# Nanobody mutations at a glutaredoxin surface

A tyrosine on a helix is the most distinctive residue of this site on a glutaredoxin from Rhodospirillales. The binder is a nanobody (VHH) of 124 residues. Nothing here is assayed: all structures and effects on binding are model predictions.

Target sequence: MKVEIYTKETCMFCHKAKAWFAEHNIPYEEKDVGTTAAFSAMQERVPGAKTVPQILIDGHVIGGWDNLSAYAEPILKKLRTAYPA

Starting nanobody: QVQLQESGGGLVQAGGSLRLSCAASGRTSSISQTGWFRQAPGKEREFVAAVVFLLEVTYYADSVKGRFTISRDNAKNTVFLQMNSLKPEDTAVYYCAGANGIIYPDRADEYAYWGKGTQVTVSS

The predicted pose of the binder on its target:
Amino acid sequence: MKVEIYTKETCMFCHKAKAWFAEHNIPYEEKDVGTTAAFSAMQERVPGAKTVPQILIDGHVIGGWDNLSAYAEPILKKLRTAYPA
Amino acid sequence: QVQLQESGGGLVQAGGSLRLSCAASGRTSSISQTGWFRQAPGKEREFVAAVVFLLEVTYYADSVKGRFTISRDNAKNTVFLQMNSLKPEDTAVYYCAGANGIIYPDRADEYAYWGKGTQVTVSS
């Protein structure tokens, strides 16, 4: 089960998303979108995305921090099938 | 670049059953959630059911809870709505909708892709 997070350096909600995964001991791959090319590559994976973070789990788009927060309990339950506490 | 096609609508007597299908084509990997909505003449579109693919969780409007079941065939990129114990009040055009992320199930304006709809008519 693979977690990917698109981020920028000065992004408060990116820090919140990364902290949430780290707090629960869930590994993630961080993808910086600091260049126009990198941001465009994110938009190919996440149609319509205009902001970071953008979170994907096994290639399924979760969304940003608000989406992760709203579904935090069921997301963590799913992740625990691959990453036991 | 995602296309959704509903099928399985039709005319049925009250108490009967129908199974609707929502087939997705194109960039189907960008869809994380599918919802069903319905609209009767002169009424606003209303939420019916949704499934969040990764989490395998389902949501239902109170008016259909216990009668309708949403399910997914991942291998065929198809979502189904099994409608049992149909009532004349269920008569509507049924639309399937897809979202690029996981969203609140009943927020129609957050779904990015919409089918053209299929008519369901329940006679008394």
């Amino acid at each position: 089960m693979k977690v990917e997070i698109y981020t920028k350096e000065t992004c408060m909600f990116c820090h919140k998303a990364k902290a949430w995964f780290a707090e629960h001991n869930i590994p993630y791959e961080e993808k910086d979108v600091g260049t126009t090319a990198a941001f465009s590559a994110m938009q190919e994976r996440v149609p319509g995305a205009k902001t970071v973070p953008q979170i994907l789990i096994d290639g399924h788009v979760i969304g940003g921090w608000d989406n992760l927060s709203a579904y935090a309990e069921p997301i963590l339950k799913k992740l625990r099938t691959a990453y036991p506490a | 670049q995602v296309q959704l096609q509903e099928s399985g609508g039709g005319l049925v007597q009250a108490g009967g059953s129908l199974r609707l299908s929502c087939a997705a084509s194109g960039r189907t990997s960008s869809i994380s959630q599918t919802g069903w909505f319905r609209q009767a003449p002169g009424k606003e579109r209303e939420f019916v059911a949704a499934v969040v693919f990764l989490l395998e969780v389902t949501y239902y409007a109170d008016s259909v809870k216990g009668r309708f079941t949403i399910s997914r065939d991942n291998a065929k990129n198809t979502v189904f709505l099994q409608m049992n114990s149909l009532k004349p009040e269920d008569t509507a055009v049924y639309y399937c909708a897809g979202a690029n992320g996981i969203i609140y199930p009943d927020r129609a304006d957050e779904y990015a892709y919409w089918g053209k709809g299929t008519q369901v008519t329940v006679s008394s």

Residues are numbered sequentially along each chain, not by an antibody scheme, and every mutation is in the binder.

The target's tyrosine, Y71, initially meets binder V52, L55 and Y59 from CDR2, and I102 and I103 from CDR3. Binder L54 rests on the target's strand residues I57 and H60. From CDR1, R27 forms a salt bridge with target E44, S30 lies against target P47, and S32 hydrogen-bonds to the backbone of target V61. The starting design serves as the first lead.

## 1. L54->H

With L54->H in place, the binder is predicted to underperform the current lead by a wide margin. The CDR2 leucine lies against target I57 and H60, whereas the histidine variant cannot be placed reliably. A polar imidazole is probably a poor substitute for hydrocarbon beside I57.

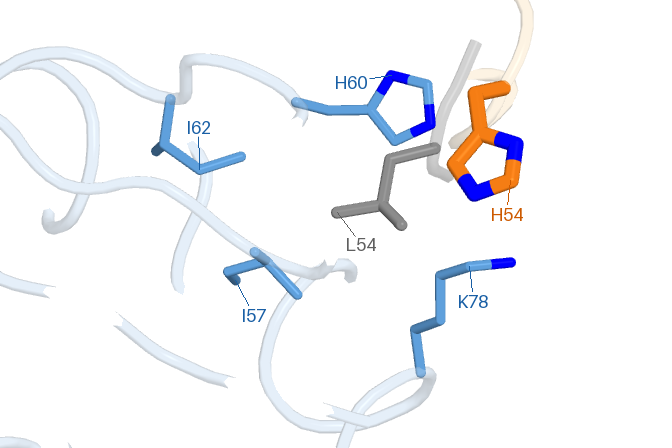
L54->H beside target I57, H60, I62 and K78, with the old side chain in gray, the new one in orange and target residues in blue. Only one of the repeated predictions is pictured each time, with dashes for its possible hydrogen bonds; the description keeps to bonds found in a majority of the models.

## 2. L54->D

When the L54->D variant is assessed against the target, its computed binding is far weaker than the current lead's. Again no dependable complex emerges. Aspartate is shorter than leucine and costly to strip of water, which may outweigh any attraction to nearby target K78.

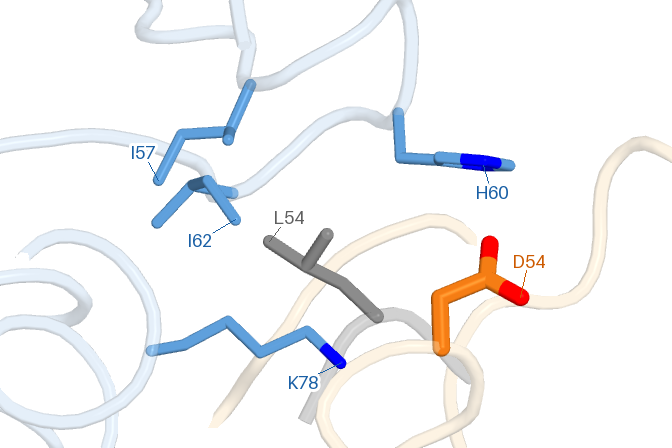
L54->D with target I57, H60, I62 and K78.

## 3. F53->Y + L55->F

F53->Y + L55->F on the binder sends predicted binding sharply down. In CDR2, F53 only grazes target H60, while L55 nestles among target Y71, P74, I75 and K78. The variant has no trustworthy placement. A rigid ring may fit badly in the leucine's niche, but the hydroxyl added at 53 could also contribute.

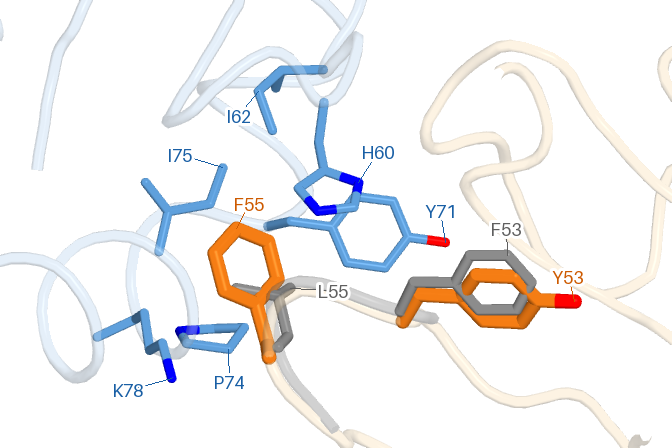
F53->Y + L55->F with target H60, I62, Y71, P74, I75 and K78.

## 4. Y104->K

If the binder is given Y104->K, it will likely bind the target better. The CDR3 tyrosine leans on target A70; the lysine gives up that contact and just brushes target Y71. A flexible, charged side chain may suit this edge of the interface, although the contacts do not explain the gain. Y104->K is carried forward.

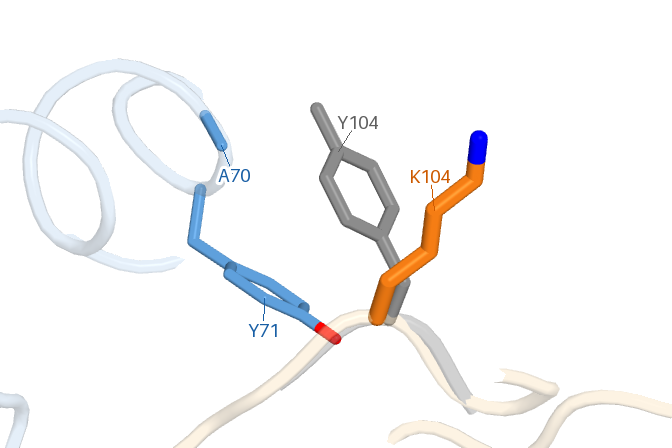
Y104->K with target A70 and Y71.

## 5. V52->G

Carrying V52->G, the binder appears in the model to fall short of the current lead. Glycine removes this CDR2 position's contact with target Y71, and binder L55 and Y59 lose theirs too. In CDR3, N100 exchanges packing against target P47 for a hydrogen bond to its backbone. The valine thus seems to support a cluster of side chains around the target tyrosine.

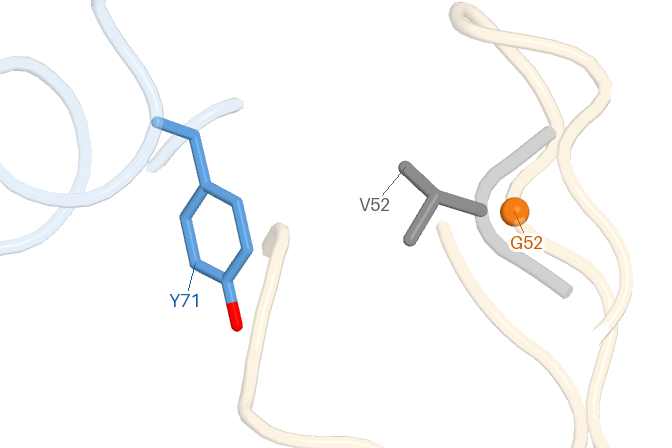
V52->G with target Y71.

## 6. L54->I

The L54->I variant is computed to bind less strongly than the current lead. Isoleucine still reaches target I57 and H60. Elsewhere, binder R27 gains a hydrogen bond to the backbone of target E44, and binder N100 slips off target P47. Because the two side chains are isomers, shape is the likely cause: branching next to the backbone may hinder the fit.

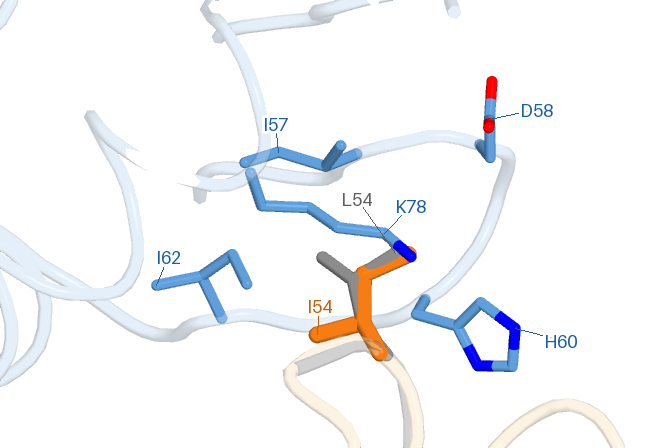
L54->I with target I57, D58, H60, I62 and K78.

## 7. Y59->L

Y59->L on the binder lowers predicted binding greatly. The CDR2 tyrosine rests against target Y71, but leucine makes no lasting contact with the target. Hydrophobic character alone appears insufficient here, and the reach and flat face of the ring probably matter.

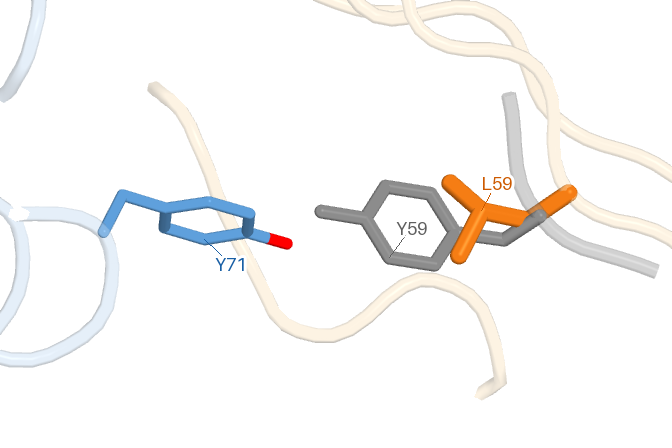
Y59->L with target Y71.

## 8. L55->Q + P105->K

Given L55->Q + P105->K, the binder will likely bind much worse, and its position on the target becomes uncertain. Glutamine puts a polar amide where leucine meets target Y71, P74, I75 and K78. P105 hardly touches target Y71, but replacing a proline may loosen CDR3. Either change could be responsible.

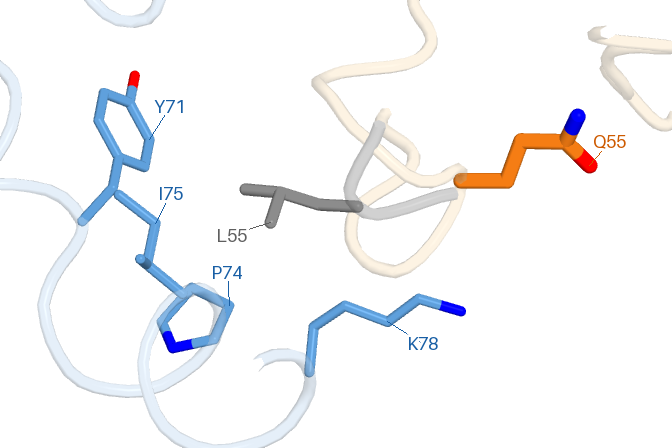
L55->Q with target Y71, P74, I75 and K78.

## 9. Y59->D + N100->Y

With Y59->D + N100->Y in place, the binder is expected to trail the current lead. Aspartate at 59 loses target Y71, while tyrosine at 100 lies against target P47 as asparagine does. Binder R27 adds the backbone hydrogen bond to target E44, and binder L54 reaches target K78. Loss of the ring at 59 is a plausible cause, as in trial 7, though the paired mutations leave open why this decline is smaller.

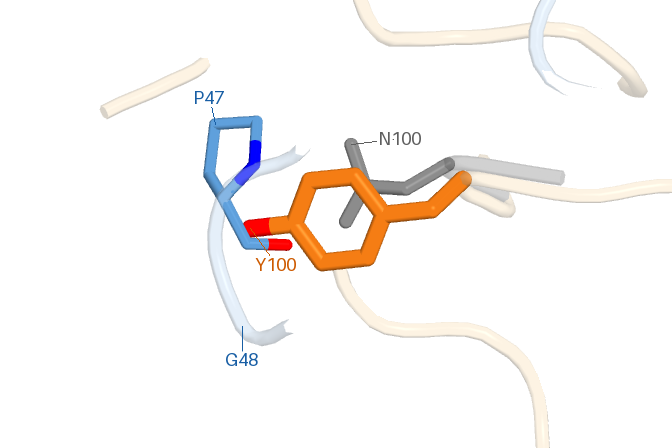
N100->Y with target P47 and G48.

## 10. V57->E + I102->L

The V57->E + I102->L variant shows stronger modelled binding than the current lead. In CDR2, the longer glutamate settles against target P74, which valine only skims. In CDR3, leucine retains all of isoleucine's contacts: a backbone-to-backbone hydrogen bond with target I62, a hydrogen bond from its backbone to target N67, and packing against target I62, Y71 and I75. Binder R27 also bonds to the backbone of target E44.

Added reach at 57 or a better shape at 102 could explain the gain, but neither is tested alone. Both mutations are carried forward.

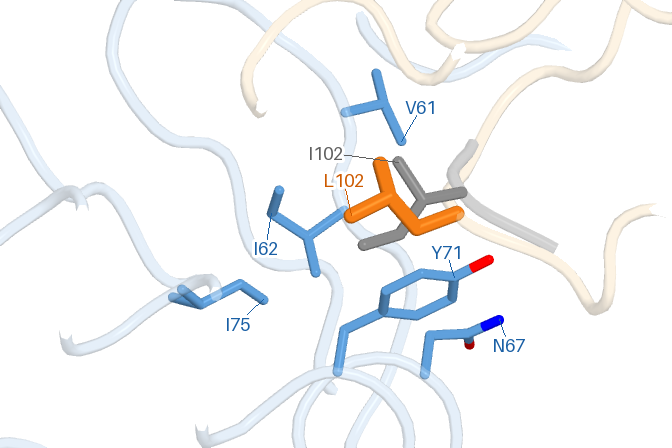
I102->L with target V61, I62, N67, Y71 and I75.

## 11. N100->S

N100->S on the binder leaves predicted binding about level. In the current lead, this CDR3 asparagine makes only glancing contact with target P47 and V61, and serine does the same. Either small polar residue seems adequate, and the lead keeps N100.

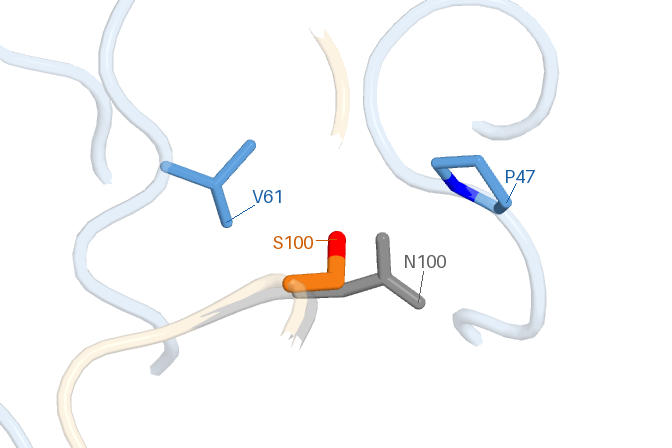
N100->S with target P47 and V61.

## 12. E110->L

If the binder receives E110->L, it will likely bind much as before. Neither residue at this CDR3 position stays in touch with the target, so exchanging charge for hydrocarbon presumably has little to act on. The mutation is not retained.

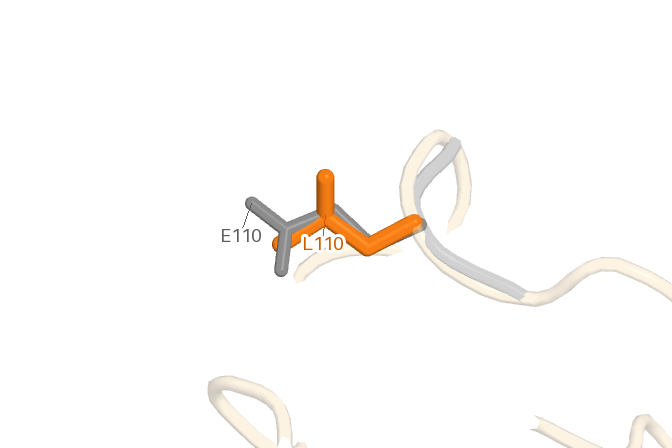
Close-up of E110->L, with no target residue near enough to be drawn.

## 13. L54->F + N100->S

With L54->F + N100->S, the binder appears in the model to roughly match the current lead. Phenylalanine keeps leucine's contacts with target I57, H60 and K78, adds target M1 and I62, and hydrogen-bonds through its backbone to K78. Binder E56 gains a salt bridge with that lysine, and S100 brushes target V46 as well as P47 and V61.

Since N100->S alone is about neutral, position 54 seems to tolerate a larger nonpolar ring. The extra contacts bring no evident advantage, and the lead is unchanged.

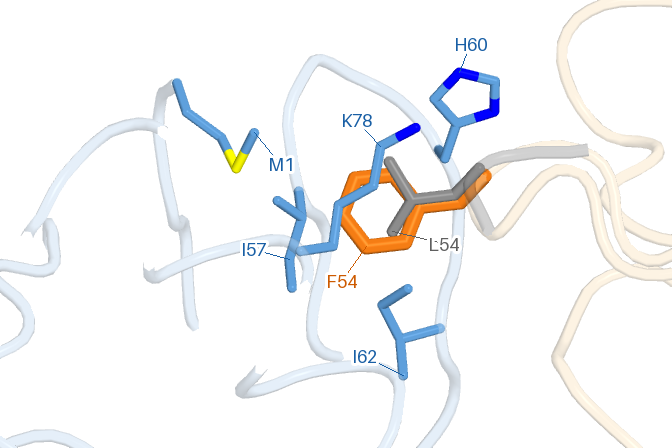
L54->F with target M1, I57, H60, I62 and K78.

## 14. S32->T + L55->F

The S32->T + L55->F variant is computed to bind far less strongly than the current lead, with no reliable arrangement on the target. Threonine adds a methyl group where the CDR1 serine bonds to the backbone of target V61. Phenylalanine again replaces the leucine among target Y71, P74, I75 and K78. Its recurrence from trial 3 casts suspicion on L55->F, without clearing S32->T.

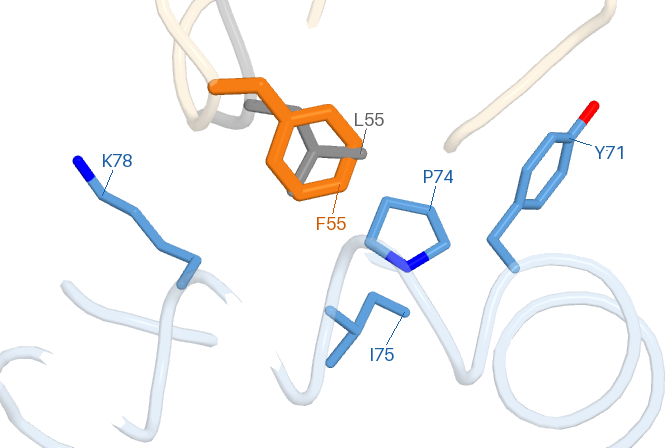
L55->F with target Y71, P74, I75 and K78.

## 15. S32->D + L54->V

S32->D + L54->V on the binder brings predicted binding steeply down. Aspartate preserves the hydrogen bond to target V61 and also presses against that residue. Valine keeps target I57 and H60 but no longer reaches K78, and binder L102 loses target I75. Valine branches next to the backbone like the isoleucine of trial 6, which may hurt, as may a charge placed against V61.

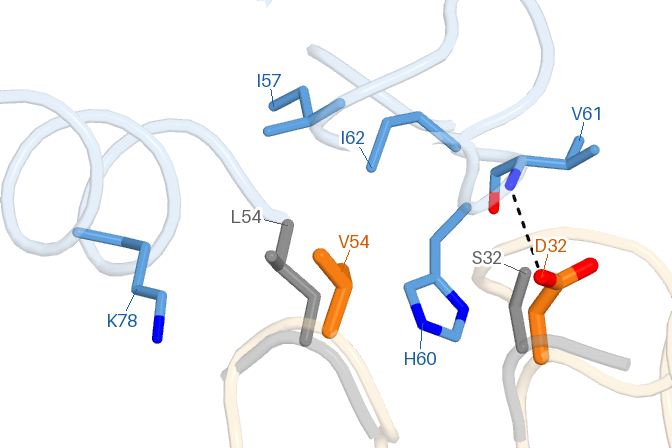
S32->D + L54->V with target I57, H60, V61, I62 and K78.

## 16. Q33->M

Given Q33->M, the binder is expected to bind the target better. Both glutamine and methionine at this CDR1 position touch target Y71 only lightly, while binder L55 loses Y71 and binder L102 loses target I75. A nonpolar side chain may be more comfortable beside the ring, but the contacts do not account for the improvement. Q33->M is carried forward.

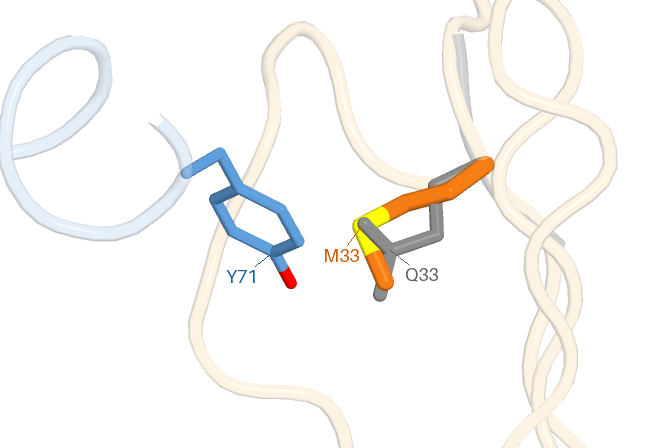
Q33->M with target Y71.

## The best design

The best design carries Q33->M + V57->E + I102->L + Y104->K. It is predicted to bind far better than the starting nanobody, and its interface is modelled with confidence.

Final sequence: QVQLQESGGGLVQAGGSLRLSCAASGRTSSISMTGWFRQAPGKEREFVAAVVFLLEETYYADSVKGRFTISRDNAKNTVFLQMNSLKPEDTAVYYCAGANGLIKPDRADEYAYWGKGTQVTVSS

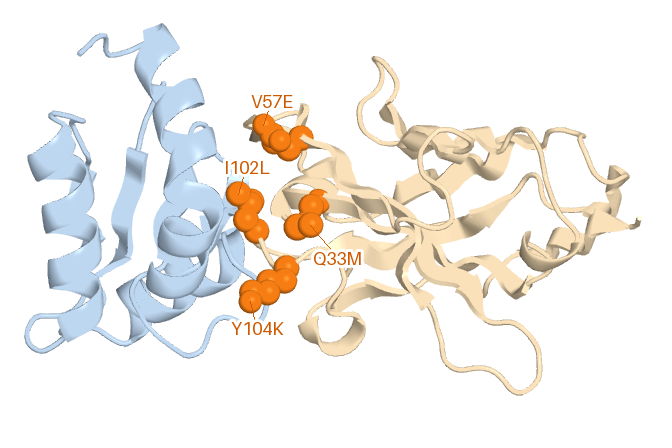
The whole final complex, with the target in pale blue, the binder in pale orange and side chains that differ from the start as orange spheres.

## What the predictions favor

The predictions favor a binder that surrounds target Y71, with valine at 52, tyrosine at 59 and methionine nearby at 33. Binder position 54, against target I57 and H60, suits leucine or phenylalanine. Leucine at 55 covers target P74, I75 and K78, and every replacement fares badly in the model, though always alongside another mutation.

In CDR3, binder L102 packs against target I62 and Y71, while the backbones of L102 and I103 supply hydrogen bonds to target I62, N67 and Y71. In CDR1, R27, S30 and S32 hold target E44, P47 and V61, respectively. Charged residues are accommodated at the binder's edges, with lysine at 104 and glutamate at 57, the latter favored as a pair with L102. Binder positions 100 and 110 seem indifferent to the single changes tried.

The predictions argue against polar or beta-branched residues at binder position 54, glycine at 52 and loss of the ring at 59, and suggest caution in replacing L55 or S32. They appear to reward side chains of suitable shape more than additional contacts.